The target was the cell division protein ZapA, from Pseudomonadota.

Target sequence: MSNTSLGAELQQLSYSLEILIIKEPDIDRKEQLREKLQKVLNIIRELVDANVLAATQEYTKARESVEQVNAKILVAIQDLAKVAETINNVSKALDILEKLLKAAKP

Starting antibody Fv, numbered sequentially along each chain: VH: EVQLVESGGGLVQPGGSLRLSCAASGFTLRSYFIHWVRQAPGKGLEWVASILPLVDSTSYADSVKGRFTISADTSKNTAYLQMNSLRAEDTAVYYCARKELYGLTPGISPGMDYWGQGTLVTVSS VL: DIQMTQSPSSLSASVGDRVTITCRASQSILDFLAWYQQKPGKAPKLLIYSADYLESGVPSRFSGSRSGTDFTLTISSLQPEDFATYYCQQLYDTKYTFGQGTKVEIK

Structure prediction before any mutation:
């Protein structure tokens, strides 16, 4: 079912990022993952404040991008060689989310 | 109703051992951080050790590393702190506390949101 | 290790005063900081998480803020029940270090 909200996908992403941070032994990658987690948490707060409408193309694109990252981060949790690729995928999803939030601001 | 209950404190001689228990109820311990935090008489809070049983991850303060071992028995919903080679400076009230992972539940509480009432450990000859 | 330095160590204030407690991290910890209140003989109670999010059931006179590695807990109008010791804690890395505490006395 496609009933999962952007908020729920972002909550899942924050959970998965914390697990990945715990498992990642490389200090530089840990710090990069912590920065991504911070941005995800900030976006969750801003979505609540902005009352973003689910019917927009920007919302749909953002939700789908986070869904794809959530699927890939599960692989990285099992195989830490995928962490660098996962950081890139999270960054791309965050770019899309920032565009969504910019479009939602009055 | 989330609860944490510490037990196992008492009087012990220097060099001795003691095992503390932290019995959890109202939540499944496996998916939460469990921490031990101690407070010496008249002093501040000092983090001691943490475990996330989900991924078998542990961490320790330098002051206790090599002497203390944190563990969990998820079938009993209980965490433990095994304290060996005890020293006078280990005298403190020992609290256990939990922390959620981010995104685990709506209304995220990433700090240590529930604490036990503590158990006193006195290391004295 | 990340060290958390609180100031002041203690303060006295009157009911109704605005009280400010500062916590400085020895490195960047982003917003991964919590504030706790502890009354004598009791376990600590979470007040603020993620630097500025108020925990459920905590009065709105409490607030948190961040400027770089400096974090502030503010009580906008001190009440008699706010007599306590306050601690900050970093949750950035897996050595969840606390500040040394700030004792607030009601004068």

Every structure and binding change here came from computer prediction, not from measurement.

## Mutant 1: L54I and T94D

Heavy-chain L54I with light-chain T94D yielded a binder predicted to grip the target more firmly than the starting design. Heavy-chain Leu54, in CDR-H2, had grazed target Tyr15 and Ile19, and isoleucine grazed only Tyr15. Light-chain position 94, in CDR-L3, made no lasting contact as either threonine or aspartate. The contacts did not explain the gain, but both mutations were carried forward in the parent sequence.

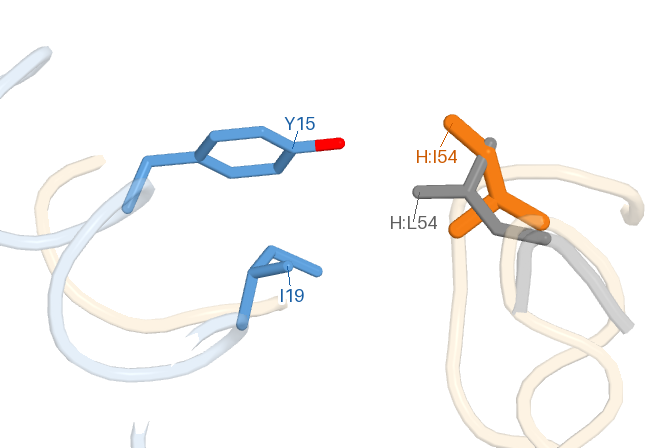
Heavy-chain L54I beside target Tyr15 and Ile19, with the old side chain in gray, the new one in orange and target residues in blue. Only one of the repeated predictions is pictured each time, with dashes for its possible hydrogen bonds; a bond that most other predictions lack is treated as absent in the text.

## Mutant 2: G103S and F32I

The form carrying heavy-chain G103S and light-chain F32I was predicted to grip much less tightly than the parent sequence. Heavy-chain Gly103, in CDR-H3, had skimmed target Gln11 and Ser14, while light-chain Phe32, in CDR-L1, rested against target Leu37. The mutant could not be placed reliably on the target. Serine may have crowded the loop, or isoleucine may have covered the leucine less well than a flat ring. Neither was kept.

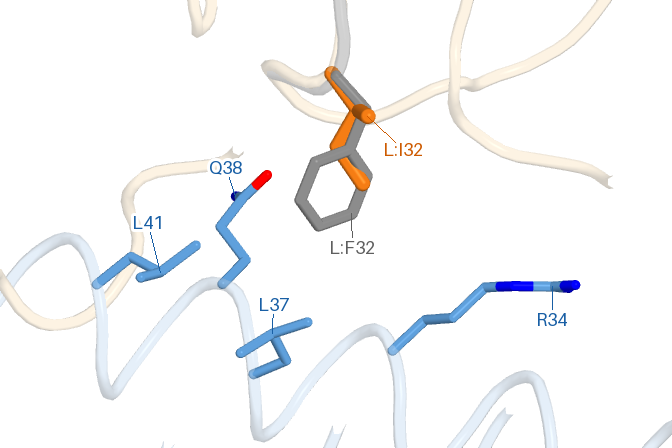
Light-chain F32I, laid onto the earlier pose, near target Arg34, Leu37, Gln38 and Leu41.

## Mutant 3: F33N and P106S

Honestly, the mutant with heavy-chain F33N and P106S looked like a big step backward in the prediction. Phe33, in CDR-H1, had leaned on target Ile22, and Pro106, in CDR-H3, had just brushed target Gln11. No trustworthy binding arrangement emerged. Polar asparagine was plausibly a poor partner for isoleucine, and losing proline could have loosened the loop. The parent sequence stayed.

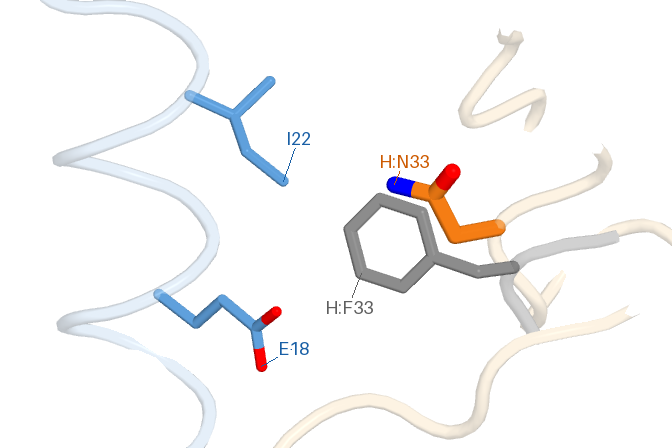
Heavy-chain F33N near target Glu18 and Ile22.

## Mutant 4: P106T and D52E

Heavy-chain P106T with light-chain D52E gave a binder expected to hold the target far less firmly. In the parent sequence, light-chain Asp52, in CDR-L2, formed a salt bridge with target Arg45, while heavy-chain Pro106 was only at the fringe of target Gln11. The mutant's position was uncertain. Glutamate preserved the charge, so its extra length or the missing proline ring seemed likelier causes. Both mutations were dropped.

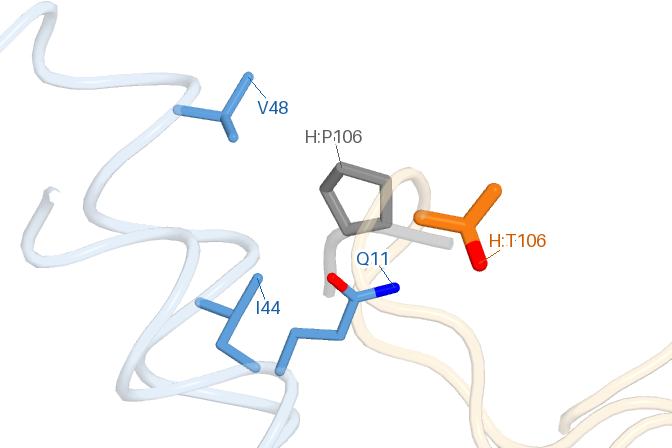
Heavy-chain P106T with target Gln11, Ile44 and Val48.

## Mutant 5: L101F and S50K

The heavy-chain L101F, light-chain S50K form was modelled as gripping far less tightly. Heavy-chain Leu101, in CDR-H3, had nestled among target Tyr15, Glu18 and Ile19, and light-chain Ser50, in CDR-L2, had lightly touched target Arg45. The prediction settled on no convincing complex. Phenylalanine may have been too bulky, and lysine could have brought a repelling positive charge near the arginine. The parent sequence was retained.

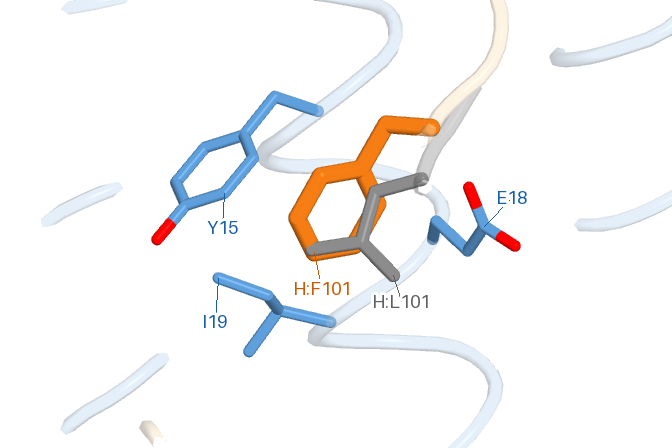
Heavy-chain L101F beside target Tyr15, Glu18 and Ile19.

## Mutant 6: S31N and V55I

The mutant with heavy-chain S31N and V55I looked like an improvement in predicted binding. Position 31, in CDR-H1, had no persistent target contact before or after. Val55, in CDR-H2, had lain against target Ile19, and isoleucine reached target Ile22 as well. Its extra carbon plausibly covered more of this hydrophobic patch, although the pairing left the credit unsettled. Both mutations joined the parent sequence.

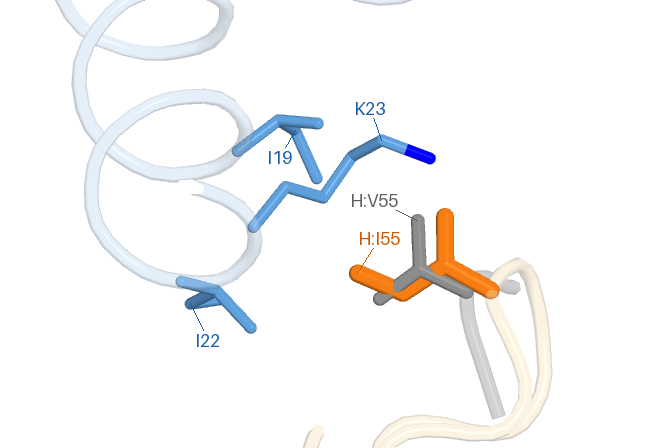
Heavy-chain V55I with target Ile19, Ile22 and Lys23.

## Mutant 7: P106I and F32N

Heavy-chain P106I with light-chain F32N produced a binder with a far weaker predicted grip than the parent sequence. The antibody also sat differently. Light-chain Phe32 had covered target Leu37 and Gln38, whereas asparagine merely grazed target Arg34. Heavy-chain position 106 moved from the edge of target Gln11 to lie against Gln38. That new contact probably reflected the shift, which either lost ring could have caused. Neither mutation was kept.

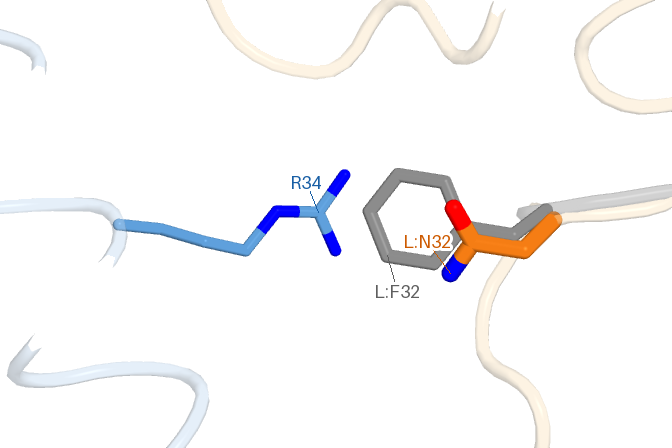
Light-chain F32N near target Arg34, with the old binder laid onto the new pose.

## Mutant 8: S57R and L104I

The form with heavy-chain S57R and L104I was computed to grip much less tightly. Ser57, in CDR-H2, had only brushed target Ile22, while arginine pressed against it and hydrogen-bonded to its backbone. However, position 104, in CDR-H3, gave up its light touch on target Tyr15, and light-chain Phe32 lost its packing against target Leu37. A gain at the rim apparently did not pay for disturbance elsewhere, and the parent sequence stood.

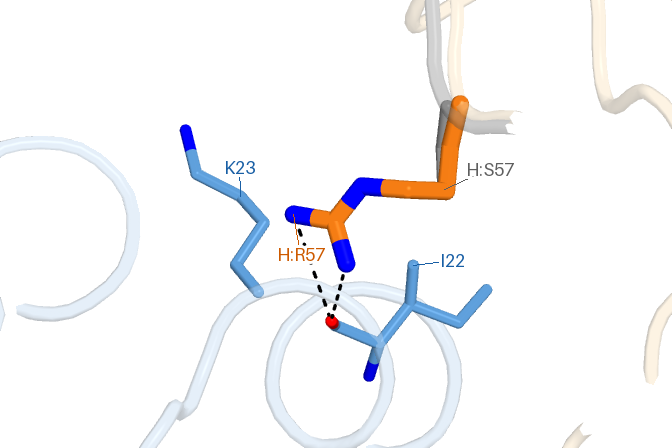
Heavy-chain S57R beside target Ile22 and Lys23.

## Mutant 9: G103A and D52I

Honestly, the heavy-chain G103A, light-chain D52I mutant looked like a major setback in the model. No dependable placement was found. Isoleucine could not have maintained the salt bridge from light-chain Asp52 to target Arg45. Alanine, like serine earlier, added a side chain at heavy-chain position 103, near target Gln11 and Ser14, where the loop may have needed glycine's small size or flexibility. Both mutations were discarded.

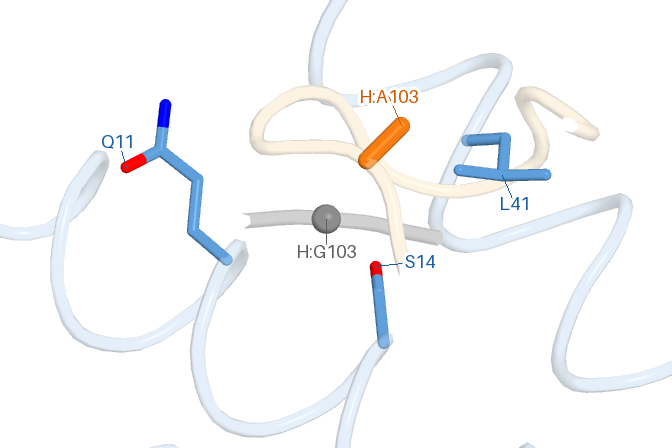
Heavy-chain G103A, laid onto the earlier pose, near target Gln11, Ser14 and Leu41.

## Mutant 10: Y102K and D93E

Heavy-chain Y102K with light-chain D93E yielded a binder predicted to grip far less firmly. Heavy-chain Tyr102, in CDR-H3, had fitted among target Ser14, Glu18, Leu37 and Leu41, with its backbone hydrogen-bonded to Glu18 and to the backbone of Tyr15. Light-chain Asp93, in CDR-L3, had only skimmed target Arg34. The mutant had no reliable orientation. Putting flexible, charged lysine in a partly hydrophobic site seemed the likelier culprit. The parent sequence remained.

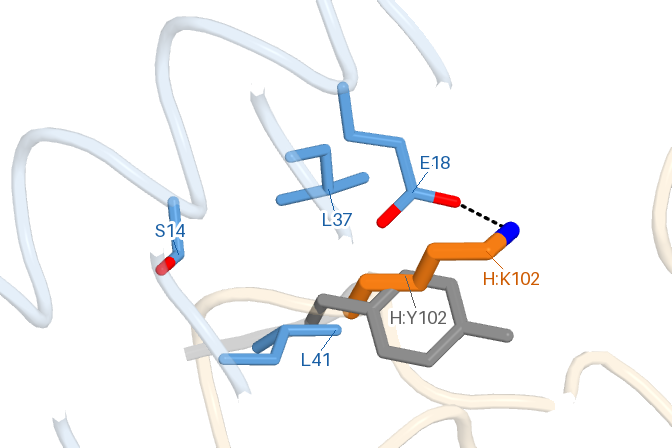
Heavy-chain Y102K with target Ser14, Glu18, Leu37 and Leu41.

## Mutant 11: I54L and K99P

The form with heavy-chain I54L and K99P was expected to hold on much less tightly. The restored Leu54 made fuller contact with target Tyr15, but proline at position 99, in CDR-H3, abolished the lysine's salt bridge to target Glu18. Heavy-chain Leu101 also lost target Glu18 and Ile19, and heavy-chain Tyr102 lost its backbone bond to target Tyr15. This suggested that proline had both removed a useful charge and distorted the loop. Neither mutation survived.

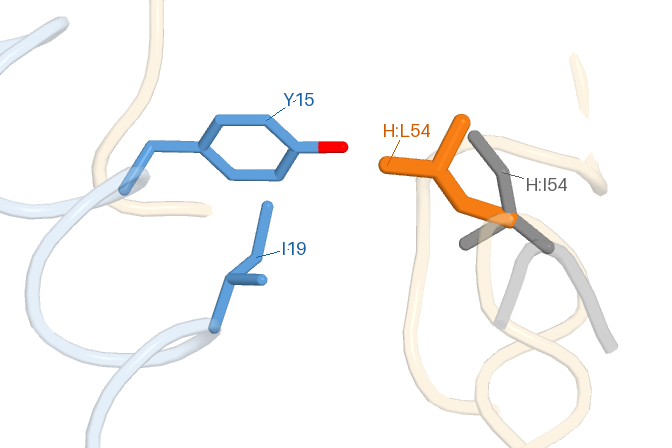
Heavy-chain I54L beside target Tyr15 and Ile19.

## Mutant 12: F33I and D52N

Honestly, the heavy-chain F33I, light-chain D52N mutant looked like a wash in predicted binding. Heavy-chain Ile33 grazed target Glu18 instead of resting on Ile22, and heavy-chain Leu101 came away from target Ile19. Light-chain Asn52 replaced the salt bridge to target Arg45 with a hydrogen bond. Thus neither that ring nor that charge seemed indispensable, perhaps because the replacements stayed hydrophobic and short and polar, respectively. With no gain, the parent sequence was unchanged.

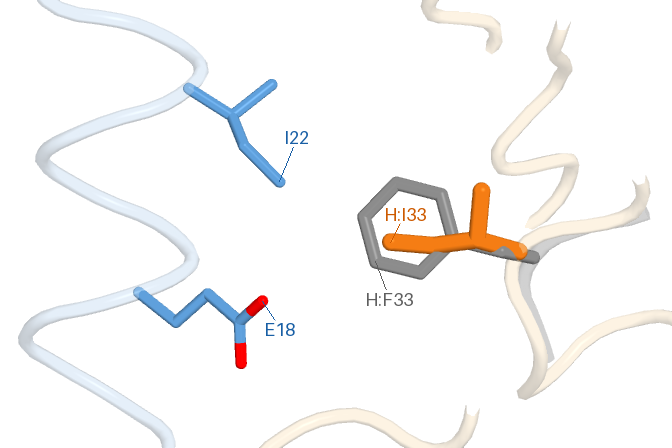
Heavy-chain F33I near target Glu18 and Ile22.

## Mutant 13: L101F and Y53W

Heavy-chain L101F with light-chain Y53W gave a binder modelled as gripping far less firmly. Heavy-chain Phe101 still met target Tyr15, Glu18 and Ile19, and light-chain Trp53, in CDR-L2, lay against target Arg45 as tyrosine had. However, heavy-chain Tyr102 lost its backbone bond to target Tyr15. A larger neighbor may have nudged it out of place, consistent with the earlier L101F result, though tryptophan could have contributed. Both were dropped.

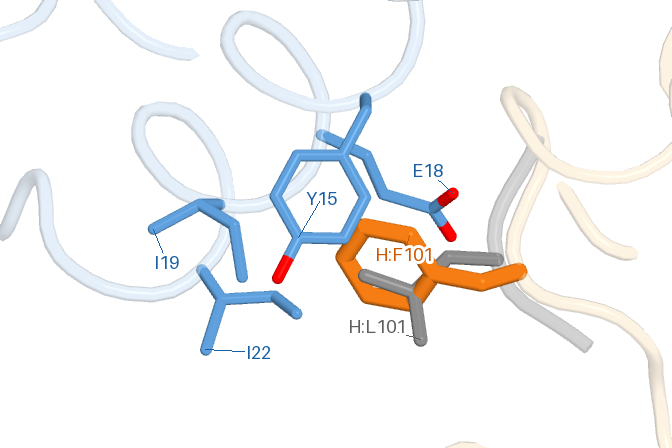
Heavy-chain L101F with target Tyr15, Glu18, Ile19 and Ile22.

## Mutant 14: Y102W and D31E

The heavy-chain Y102W, light-chain D31E form had a much looser predicted grip. Heavy-chain Trp102 kept the backbone hydrogen bonds and the packing with target Glu18 and Leu37, but lost Ser14 and Leu41. At light-chain position 31, in CDR-L1, glutamate still touched target Gln38 and gained a salt bridge to Arg45, yet surrendered the aspartate's hydrogen bonds to Gln38. Either larger side chain may have spoiled a close fit. The parent sequence stayed.

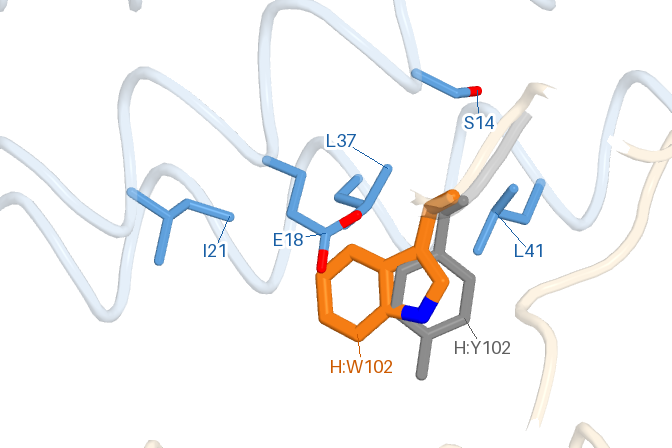
Heavy-chain Y102W among target Ser14, Glu18, Ile21, Leu37 and Leu41.

## Mutant 15: N31S and D31T

The mutant with heavy-chain N31S and light-chain D31T looked like a large step backward in the prediction. Heavy-chain position 31 again made no lasting target contact, and light-chain Thr31 preserved the aspartate's packing and hydrogen bonds with target Gln38. The contacts offered no explanation. The lost negative charge might have mattered, or heavy-chain Asn31 might have helped indirectly. Neither mutation was carried forward.

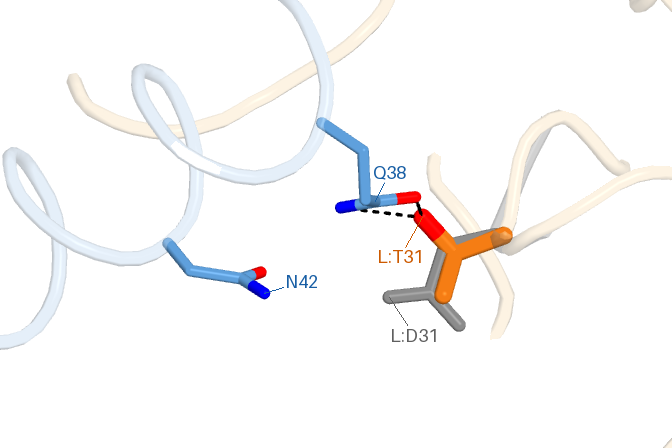
Light-chain D31T beside target Gln38 and Asn42.

## Mutant 16: K99R and L101P

Heavy-chain K99R and L101P yielded a binder predicted to grip more firmly than the parent sequence. Arg99 maintained the salt bridge to target Glu18. Pro101 kept the leucine's contact with target Tyr15 but gave up Glu18 and Ile19, so broader packing there was not the reason. Compact proline may have braced the loop beside heavy-chain Tyr102, or arginine may have paired better with the glutamate. Both mutations entered the parent sequence.

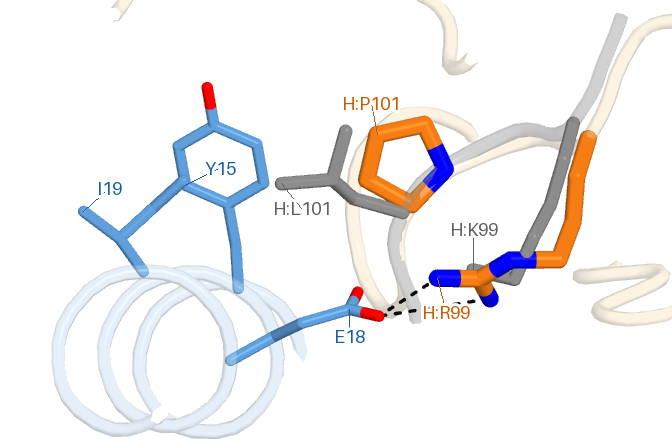
Heavy-chain L101P and K99R with target Tyr15, Glu18 and Ile19.

## Mutant 17: Y102F and Y92F

The heavy-chain Y102F, light-chain Y92F form was predicted to grip far less tightly. The antibody shifted on the target. Heavy-chain Phe102 touched target Ser14, Tyr15, Glu18 and Leu41, but lost Leu37 and the backbone hydrogen bonds. Light-chain position 92, in CDR-L3, abandoned its packing and backbone bond with target Arg34, instead meeting Ile27 and bonding to Lys30. Since each mutation removed only a hydroxyl, at least one of those groups probably helped set the orientation. Neither mutation was kept.

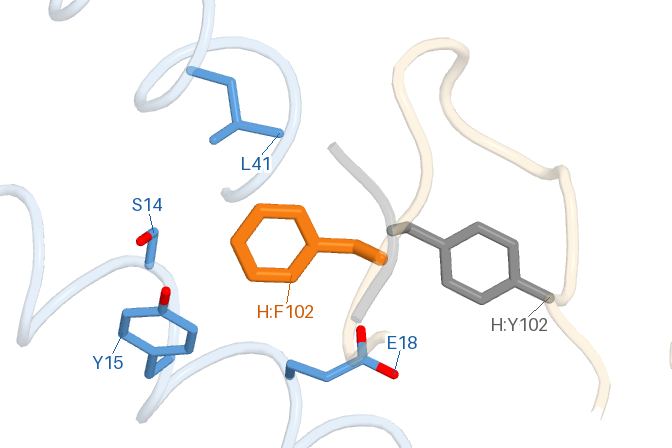
Heavy-chain Y102F near target Ser14, Tyr15, Glu18 and Leu41, with the old binder laid onto the new pose.

## The final design and the target's preferences

Mutant 16 was the best overall, with a confidently modelled interface and far better predicted binding than the start. It carried heavy-chain S31N, L54I, V55I, K99R and L101P, plus light-chain T94D.

Final sequence: VH: EVQLVESGGGLVQPGGSLRLSCAASGFTLRNYFIHWVRQAPGKGLEWVASILPIIDSTSYADSVKGRFTISADTSKNTAYLQMNSLRAEDTAVYYCARREPYGLTPGISPGMDYWGQGTLVTVSS VL: DIQMTQSPSSLSASVGDRVTITCRASQSILDFLAWYQQKPGKAPKLLIYSADYLESGVPSRFSGSRSGTDFTLTISSLQPEDFATYYCQQLYDDKYTFGQGTKVEIK

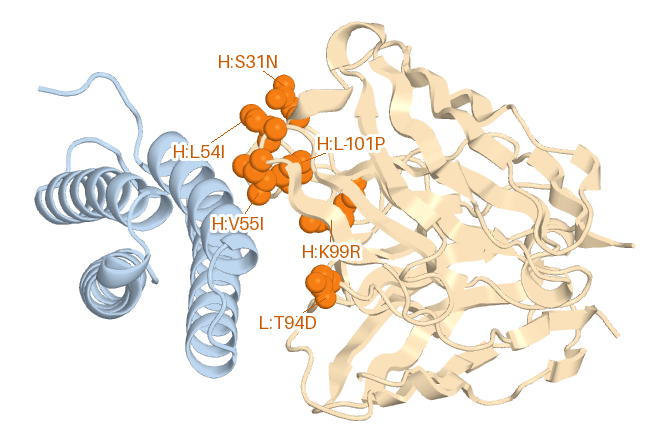
The whole final complex, with the target in pale blue, the binder in pale orange and side chains that differ from the start as orange spheres.

Because mutations came in pairs, each single-position preference remained an inference. On this helical surface, the predictions favored tyrosine at heavy-chain 102, seated among target Ser14, Glu18, Leu37 and Leu41 with its backbone bonds intact. Around it in the heavy chain, they favored a positive residue at 99 facing target Glu18, proline at 101 against target Tyr15, and glycine at 103 and proline at 106, probably for loop shape. Hydrophobic side chains at heavy-chain 33 and 55 suited the patch around target Ile19 and Ile22.

In the light chain, the predictions favored Phe32 over target Leu37, Asp31 bonded to target Gln38, and Leu30 and Tyr92 against target Arg34. Target Arg45 was best served by Tyr53 and a short polar partner at 52, either aspartate or asparagine.

The changes to avoid were those that accompanied large predicted losses: replacing heavy-chain Tyr102 even with another aromatic, introducing phenylalanine at heavy-chain 101 or proline at 99, altering the glycine at 103 or proline at 106, and putting asparagine in place of either contacting phenylalanine. Above all, the predictions favored an undisturbed CDR-H3 fit over extra contacts at the rim.